Student: The target is a TerB family tellurite resistance protein from Bacteroidota, possibly just one domain: MGFIGGFLGGALGFTVGGPIGALIGIFLGTAITANFSTTPRIATQTDFKLSLLILIATVLKADGKVTKAELSETKVFLRANFGEEGALEALQMLRKLLDQEYDYKSICLQINQGLNYSSKLQLMHILFKISSVDEIHSTELRLLQSMGALMGISMVDFNSLQAIYQQQHFQYKDTAKEIDLAYQILEIEKDASEEELKKAYRRMAMKYHPDKVNSLGDEFKETATEKFKAVKNAYELIKKQKGFS

The starting binder is a nanobody, numbered sequentially along its chain: QVQLVESGGGLVQAGGSLRLACIASGRTSGVIVMAWFRQAPGKEREFVAAIFRSLGIAYYGESVKGRFTISRDNAKNTVYLQMNRLKPEDTAVYFCAAIRLLDRPIGRPSSYDFWGQGTQVTVSS

Co-folded model of the target and the binder:
Amino acid sequence: MGFIGGFLGGALGFTVGGPIGALIGIFLGTAITANFSTTPRIATQTDFKLSLLILIATVLKADGKVTKAELSETKVFLRANFGEEGALEALQMLRKLLDQEYDYKSICLQINQGLNYSSKLQLMHILFKISSVDEIHSTELRLLQSMGALMGISMVDFNSLQAIYQQQHFQYKDTAKEIDLAYQILEIEKDASEEELKKAYRRMAMKYHPDKVNSLGDEFKETATEKFKAVKNAYELIKKQKGFS
Amino acid sequence: QVQLVESGGGLVQAGGSLRLACIASGRTSGVIVMAWFRQAPGKEREFVAAIFRSLGIAYYGESVKGRFTISRDNAKNTVYLQMNRLKPEDTAVYFCAAIRLLDRPIGRPSSYDFWGQGTQVTVSS
Repeated sequence: MGFIGGFLGGALGFTVGGPIGALIGIFLGTAITANFSTTPRIATQTDFKLSLLILIATVLKADGKVTKAELSETKVFLRANFGEEGALEALQMLRKLLDQEYDYKSICLQINQGLNYSSKLQLMHILFKISSVDEIHSTELRLLQSMGALMGISMVDFNSLQAIYQQQHFQYKDTAKEIDLAYQILEIEKDASEEELKKAYRRMAMKYHPDKVNSLGDEFKETATEKFKAVKNAYELIKKQKGFS
Repeated sequence: QVQLVESGGGLVQAGGSLRLACIASGRTSGVIVMAWFRQAPGKEREFVAAIFRSLGIAYYGESVKGRFTISRDNAKNTVYLQMNRLKPEDTAVYFCAAIRLLDRPIGRPSSYDFWGQGTQVTVSS
């Protein structure tokens, strides 16, 4: 998609306008007068990273108090994805974002206009991982649900990502629950035929394929692979339980 | 101590392009933001662009959005400013700046601890 006759530059993205631009303008120390356009803008890697940090700050503030567990998981994620120096930069940015007041709903609506669907699934996957290590509070879950809806993520895809998170936190806990999560990950009913299972596997493997988010940068390769591996594991588990070959 | 040395300035016709470079040396570990500011005669220093060295998050002043691009090459401890579609109003001394701590707004000169000597850019009409 190209622009003809409009204002366009190299790294325009979200930082030139909209609620993300306004928030970052306060952070920058200059007023960003809205050159807000109703024309969709193509998000950059900068836009994804800023969107991610803003949404992480939103989750961390959800209960009015940042928990030790959430902060620790956030630091682990940042180091794993950005390295030690990048994590230090991100944490300094995050500290400033935690002190800001903003309307997260308008942020999510801008993200919906500028990021492709696979990138929004990646954002949501990371937000689940940042949530409480032990379990997701009802407040945080409602927040994640609101964010998902505002970013245009379907209910079934949201439930699939939640099931991936639960599987990662409840491994070896309950075989019946493990099976239930596998069906949710693949977005199929328990009475699915072998052919329906194979079709769902192919669909979900493509939807969660790491190549769908390569444009976000190499930093997110490992986290993007987690969803893909969860799909494969869910498929193998159901095959084994049902006796398919 | 961080030393910053700018290069790439010069004379160019309106509509033309220049690429500035800023090479950092000394104790560059812990520098988190590098930025370009400019100062025209009789005017205050104006924010041009900034970049987070590791994350690559970039910011631009309103007057240069869409025309200038900041980038970095961490292997060379260098930050670049690609300046396209230059206008006479872009005529200024361009300064490289750096900070280690993000405790003040990055668009303000007073937030920066380390400065280069500057390089002249002149855009003729």

How does it sit?

Tutor: Its CDR2 lies against the target's helices around T46, K49, E89 and M93, while CDR3 reaches the target's F27 to G29, Q92 and K96. All structures and outcomes here, whether gains, losses or no change, are computed estimates rather than measurements.

Student: The first trial combines L55Y and Y59T in CDR2. What do those residues touch?

Tutor: L55 nestles against the target's F82, G86, E89 and A90, with backbone hydrogen bonds to K49 and E89. Y59 rests on the target's I24 and L28. The modelled interface deteriorates sharply, leaving no reliable pose. Tyrosine may crowd position 55, or threonine may fall short at 59.

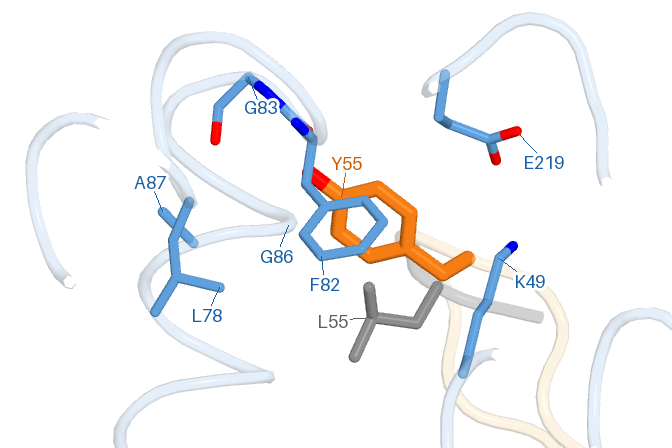
L55Y laid onto the earlier pose near target K49, F82 and G86, with the old side chain gray, the new one orange and target residues blue. Throughout, dashed lines are the polar contacts of just the one model drawn; the description keeps to bonds found in a majority of the models.

Student: What about A58T with R104N?

Tutor: The backbone of A58 hydrogen-bonds to target T46, and R104 in CDR3 grazes target K96. The modelled interface improves, making this the running best. T58 keeps the bond, while N104 has no steady contact. The pose shifts, binder D103 gains a backbone hydrogen bond to target K96, and binder K65 meets target L12. Removing a positive charge near K96 may help, but neither mutation is tested alone.

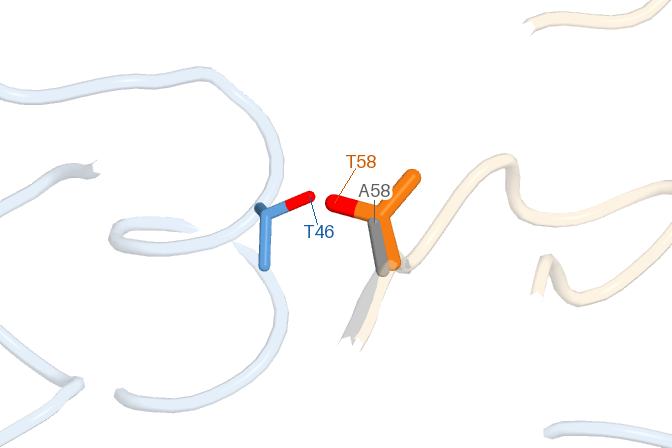
A58T beside target T46.

Student: Keeping both, what does G107R do?

Tutor: G107 in CDR3 bonds backbone to backbone with target L28. With arginine, the modelled interface deteriorates. The bond survives and R107 packs against target L28 and G29, but the pose moves. Despite some new contacts, binder L55 loses target G86 and binder I57 loses target K49. Accommodating the bulk may disturb CDR2.

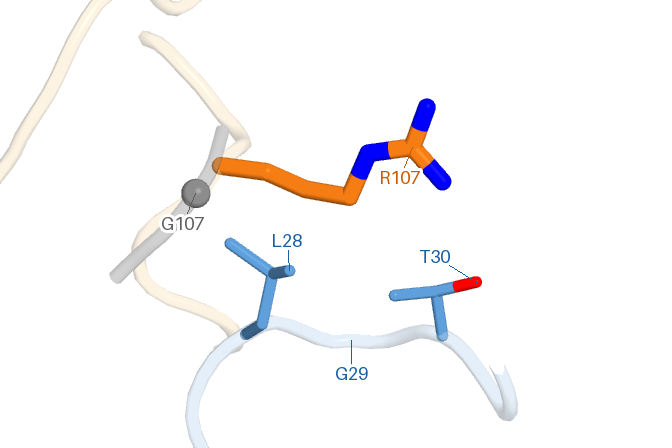
G107R near target L28, G29 and T30.

Student: And I57V with I106L?

Tutor: I57 in CDR2 touches the target's T46, K49, L50 and M93. I106 in CDR3 leans on target L28 and shares a backbone bond with F27. The modelled interface deteriorates greatly. L106 retains its contacts and adds packing against target F27, but V57 reaches only T46. The shorter valine probably leaves a hydrophobic gap, though the pairing prevents firm blame.

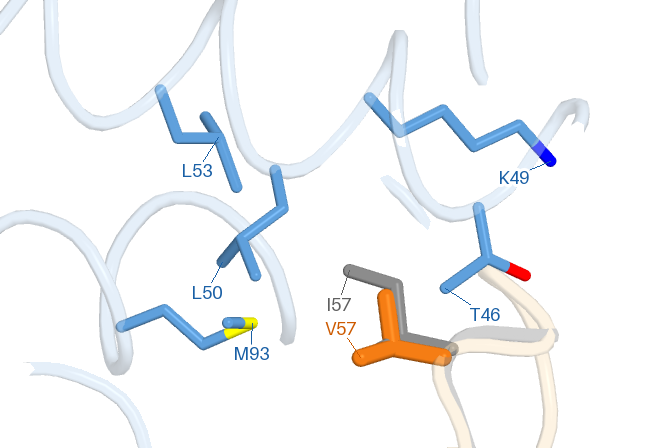
I57V near target T46, K49, L50 and M93.

Student: How do G30A and G56T fare?

Tutor: G30 in CDR1 only brushes target E85, as G56 in CDR2 does target T46. Here the modelled interface deteriorates severely, and no dependable pose emerges. Glycine permits turns that other residues strain to make, so either might be shaping its loop.

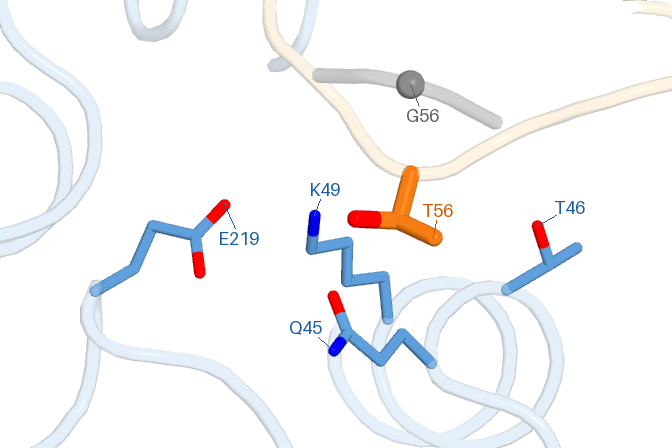
G56T laid onto the earlier pose near target Q45, T46 and K49.

Student: What happens with L102I?

Tutor: L102 in CDR3 sits among the target's F27, Q92, M93 and K96, with a backbone hydrogen bond to Q92. The swap makes the modelled interface deteriorate. I102 forms backbone bonds to target Q92 and K96 but packs only against Q92. Isoleucine branches closer to the backbone, which seems to cost it the reach to F27 and M93.

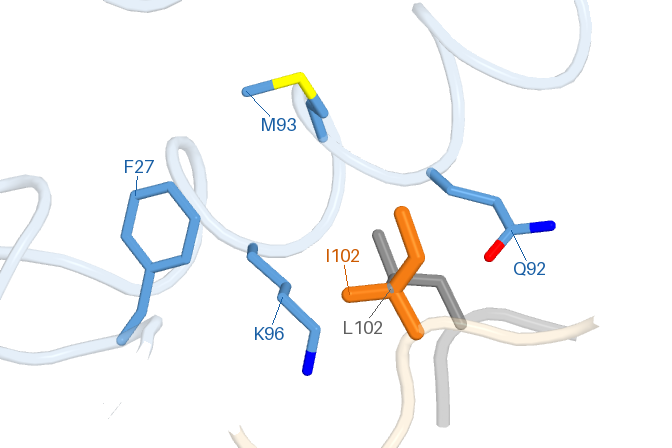
L102I among target F27, Q92, M93 and K96.

Student: Next, S54K with R100Y?

Tutor: S54 in CDR2 touches target E85 and hydrogen-bonds to E89 through both backbone and side chain. R100 in CDR3 just skims target Q92. Together, the mutations make the modelled interface deteriorate. K54 gains a salt bridge to target E85 but loses the side-chain bond to E89, and Y100 has no lasting contact. That lost bond or the missing arginine may outweigh the new charge pair.

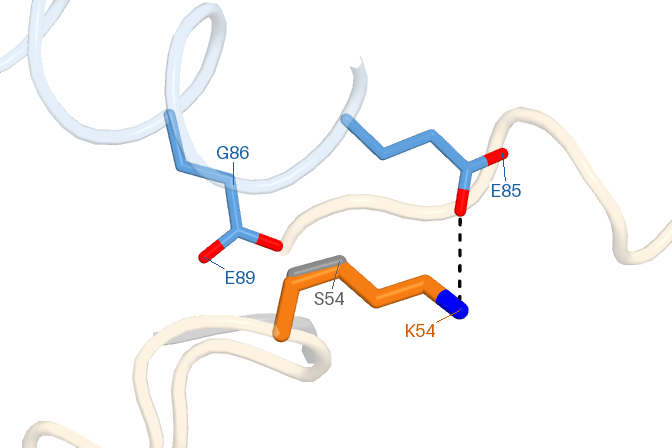
S54K beside target E85, G86 and E89.

Student: What about Y59K?

Tutor: In the running best, Y59 lies on the target's I24, F27 and L28. The modelled interface deteriorates drastically, with no trustworthy pose. Lysine probably suits this greasy patch poorly, bringing a charge and no flat ring.

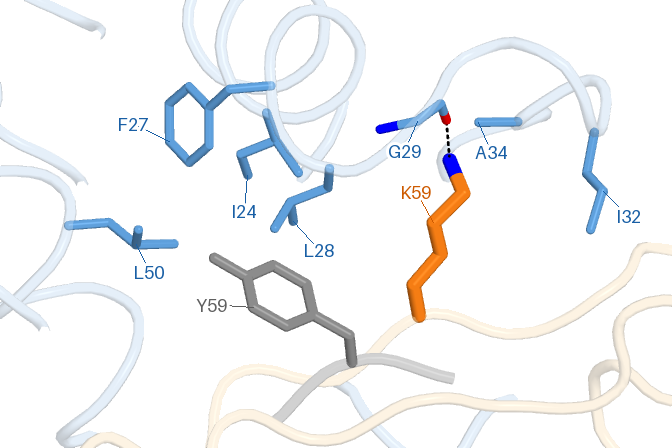
Y59K near target I24, F27, L28 and L50.

Student: And R100N by itself?

Tutor: R100 has only its faint contact with target Q92. The modelled interface deteriorates a great deal. N100 still grazes Q92, so the contacts don't explain it. Arginine might support the shape of CDR3.

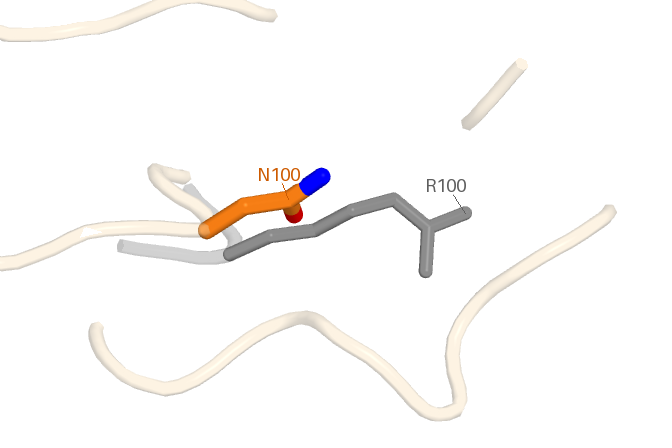
R100N, with no target residue close enough to be drawn.

Student: What comes of S29P with P105I?

Tutor: S29 in CDR1 scarcely meets target E85, and P105 in CDR3 rests on target G29. Their replacement makes the modelled interface deteriorate markedly. Binder P29 has no steady contact. I105 touches target L28 and G29, but the backbone bonds from binder D103 to target K96 and binder G107 to target L28 disappear. Proline at 105 may hold the loop in place, though the new CDR1 proline could also matter.

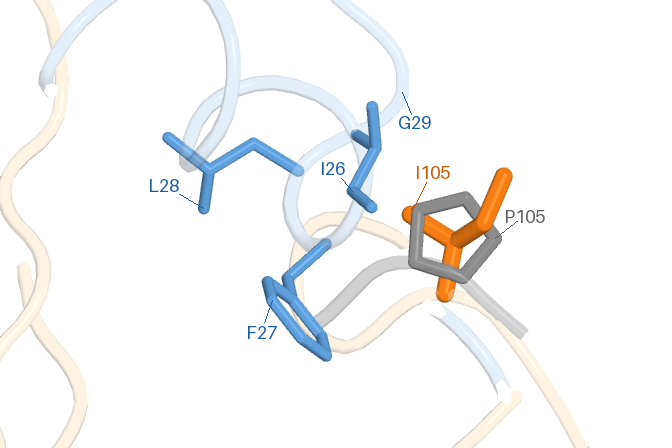
P105I near target F27, L28 and G29.

Student: How about S54A with T58P?

Tutor: S54 has its hydrogen bonds to target E89, and T58 its backbone bond to target T46. The modelled interface deteriorates steeply, and the binder finds no convincing placement. Alanine lacks the hydroxyl and proline the backbone NH, so either could remove a CDR2 anchor.

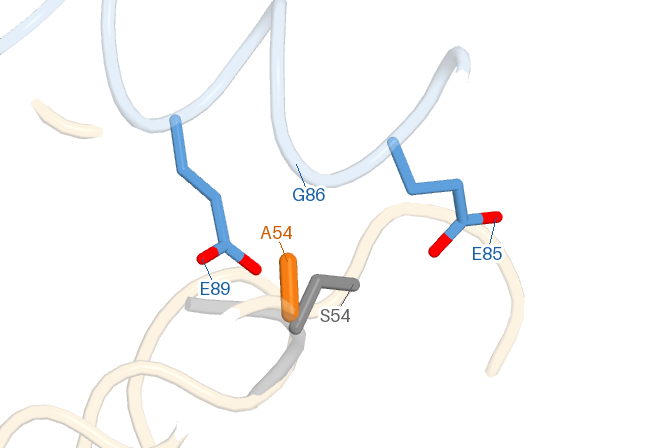
S54A laid onto the earlier pose near target E85, G86 and E89.

Student: What does Y59F do?

Tutor: It removes the hydroxyl from the ring covering the target's I24, F27 and L28. The modelled interface improves, and this becomes the running best. F59 keeps all those contacts. Binder R108 gains a hydrogen bond to the backbone of target G29, while binder K65 leaves target L12. A purely nonpolar ring likely suits the patch, consistent with the poor showing of lysine and of the pair containing threonine.

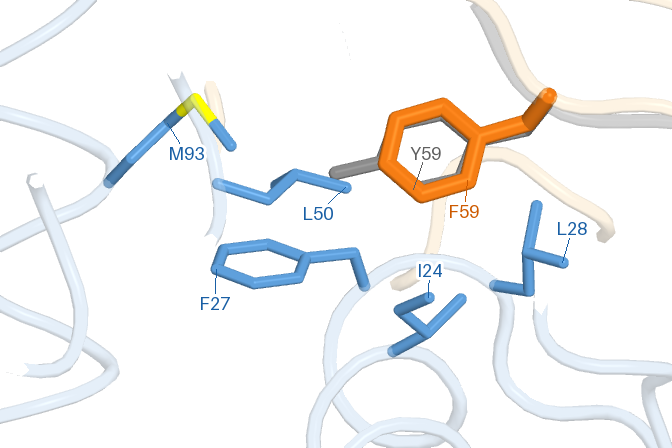
Y59F near target I24, F27 and L28.

Student: With F59 carried forward, what about I32S and D103T?

Tutor: I32 in CDR1 packs against target E89, and the backbone of D103 bonds to target K96. The modelled interface deteriorates heavily, without a credible pose. Serine offers less packing surface, and threonine gives up a negative charge near K96, so either may contribute.

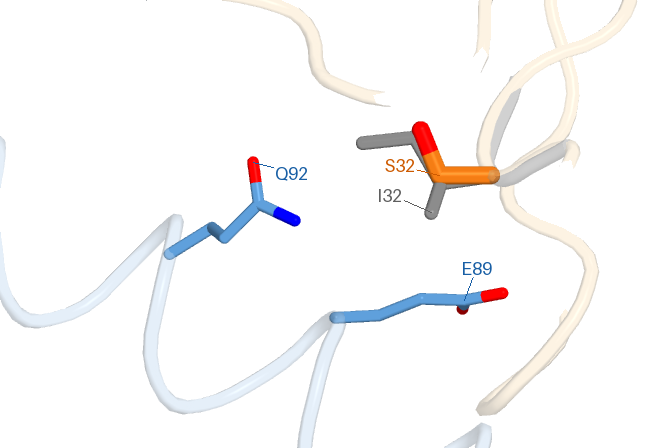
I32S laid onto the earlier pose near target E89 and Q92.

Student: And L55K?

Tutor: L55 still occupies the site lined by the target's F82, G86, E89 and A90. With lysine there, the modelled interface deteriorates badly and no pose is reliable. Given the earlier pair containing tyrosine, this site seems to need a compact hydrophobe. Target K49 may also repel the new charge.

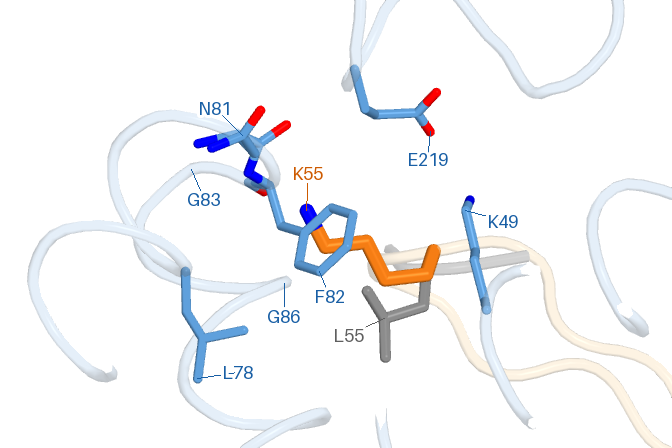
L55K laid onto the earlier pose near target K49, F82 and G86.

Student: Which design is best overall?

Tutor: The one carrying A58T, R104N and Y59F. Its modelled interface improves greatly over the start and is confidently predicted: QVQLVESGGGLVQAGGSLRLACIASGRTSGVIVMAWFRQAPGKEREFVAAIFRSLGITFYGESVKGRFTISRDNAKNTVYLQMNRLKPEDTAVYFCAAIRLLDNPIGRPSSYDFWGQGTQVTVSS

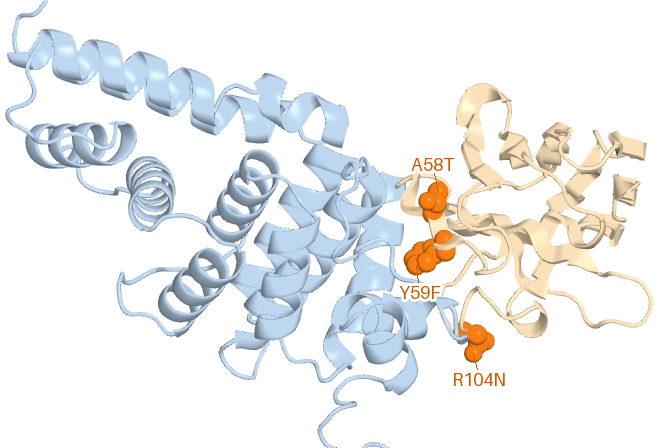
The whole final complex, with the target pale blue, the binder pale orange and side chains that differ from the start as orange spheres.

Student: So what does this target want from a binder?

Tutor: The predictions favor well-fitted hydrophobic side chains: leucine at binder 55 against target F82 and A90, phenylalanine at 59 on target I24, F27 and L28, and leucine at 102 against target F27 and M93. They also favor keeping the binder's R100, for unclear reasons, and G107, whose backbone joins that of I106 in bonding to target F27 and L28.

Paired mutations give weaker support for the binder's I57 against target L50 and M93, S54 beside target E89, and T58 at target T46 together with N104. Similar evidence suggests leaving the binder's loop glycines, I32, D103 and P105 alone.

Avoid lysine at 55 or 59, bulk at 107 and early branching at 102. An added salt bridge or extra packing is no assurance of stronger predicted binding when existing contacts are lost.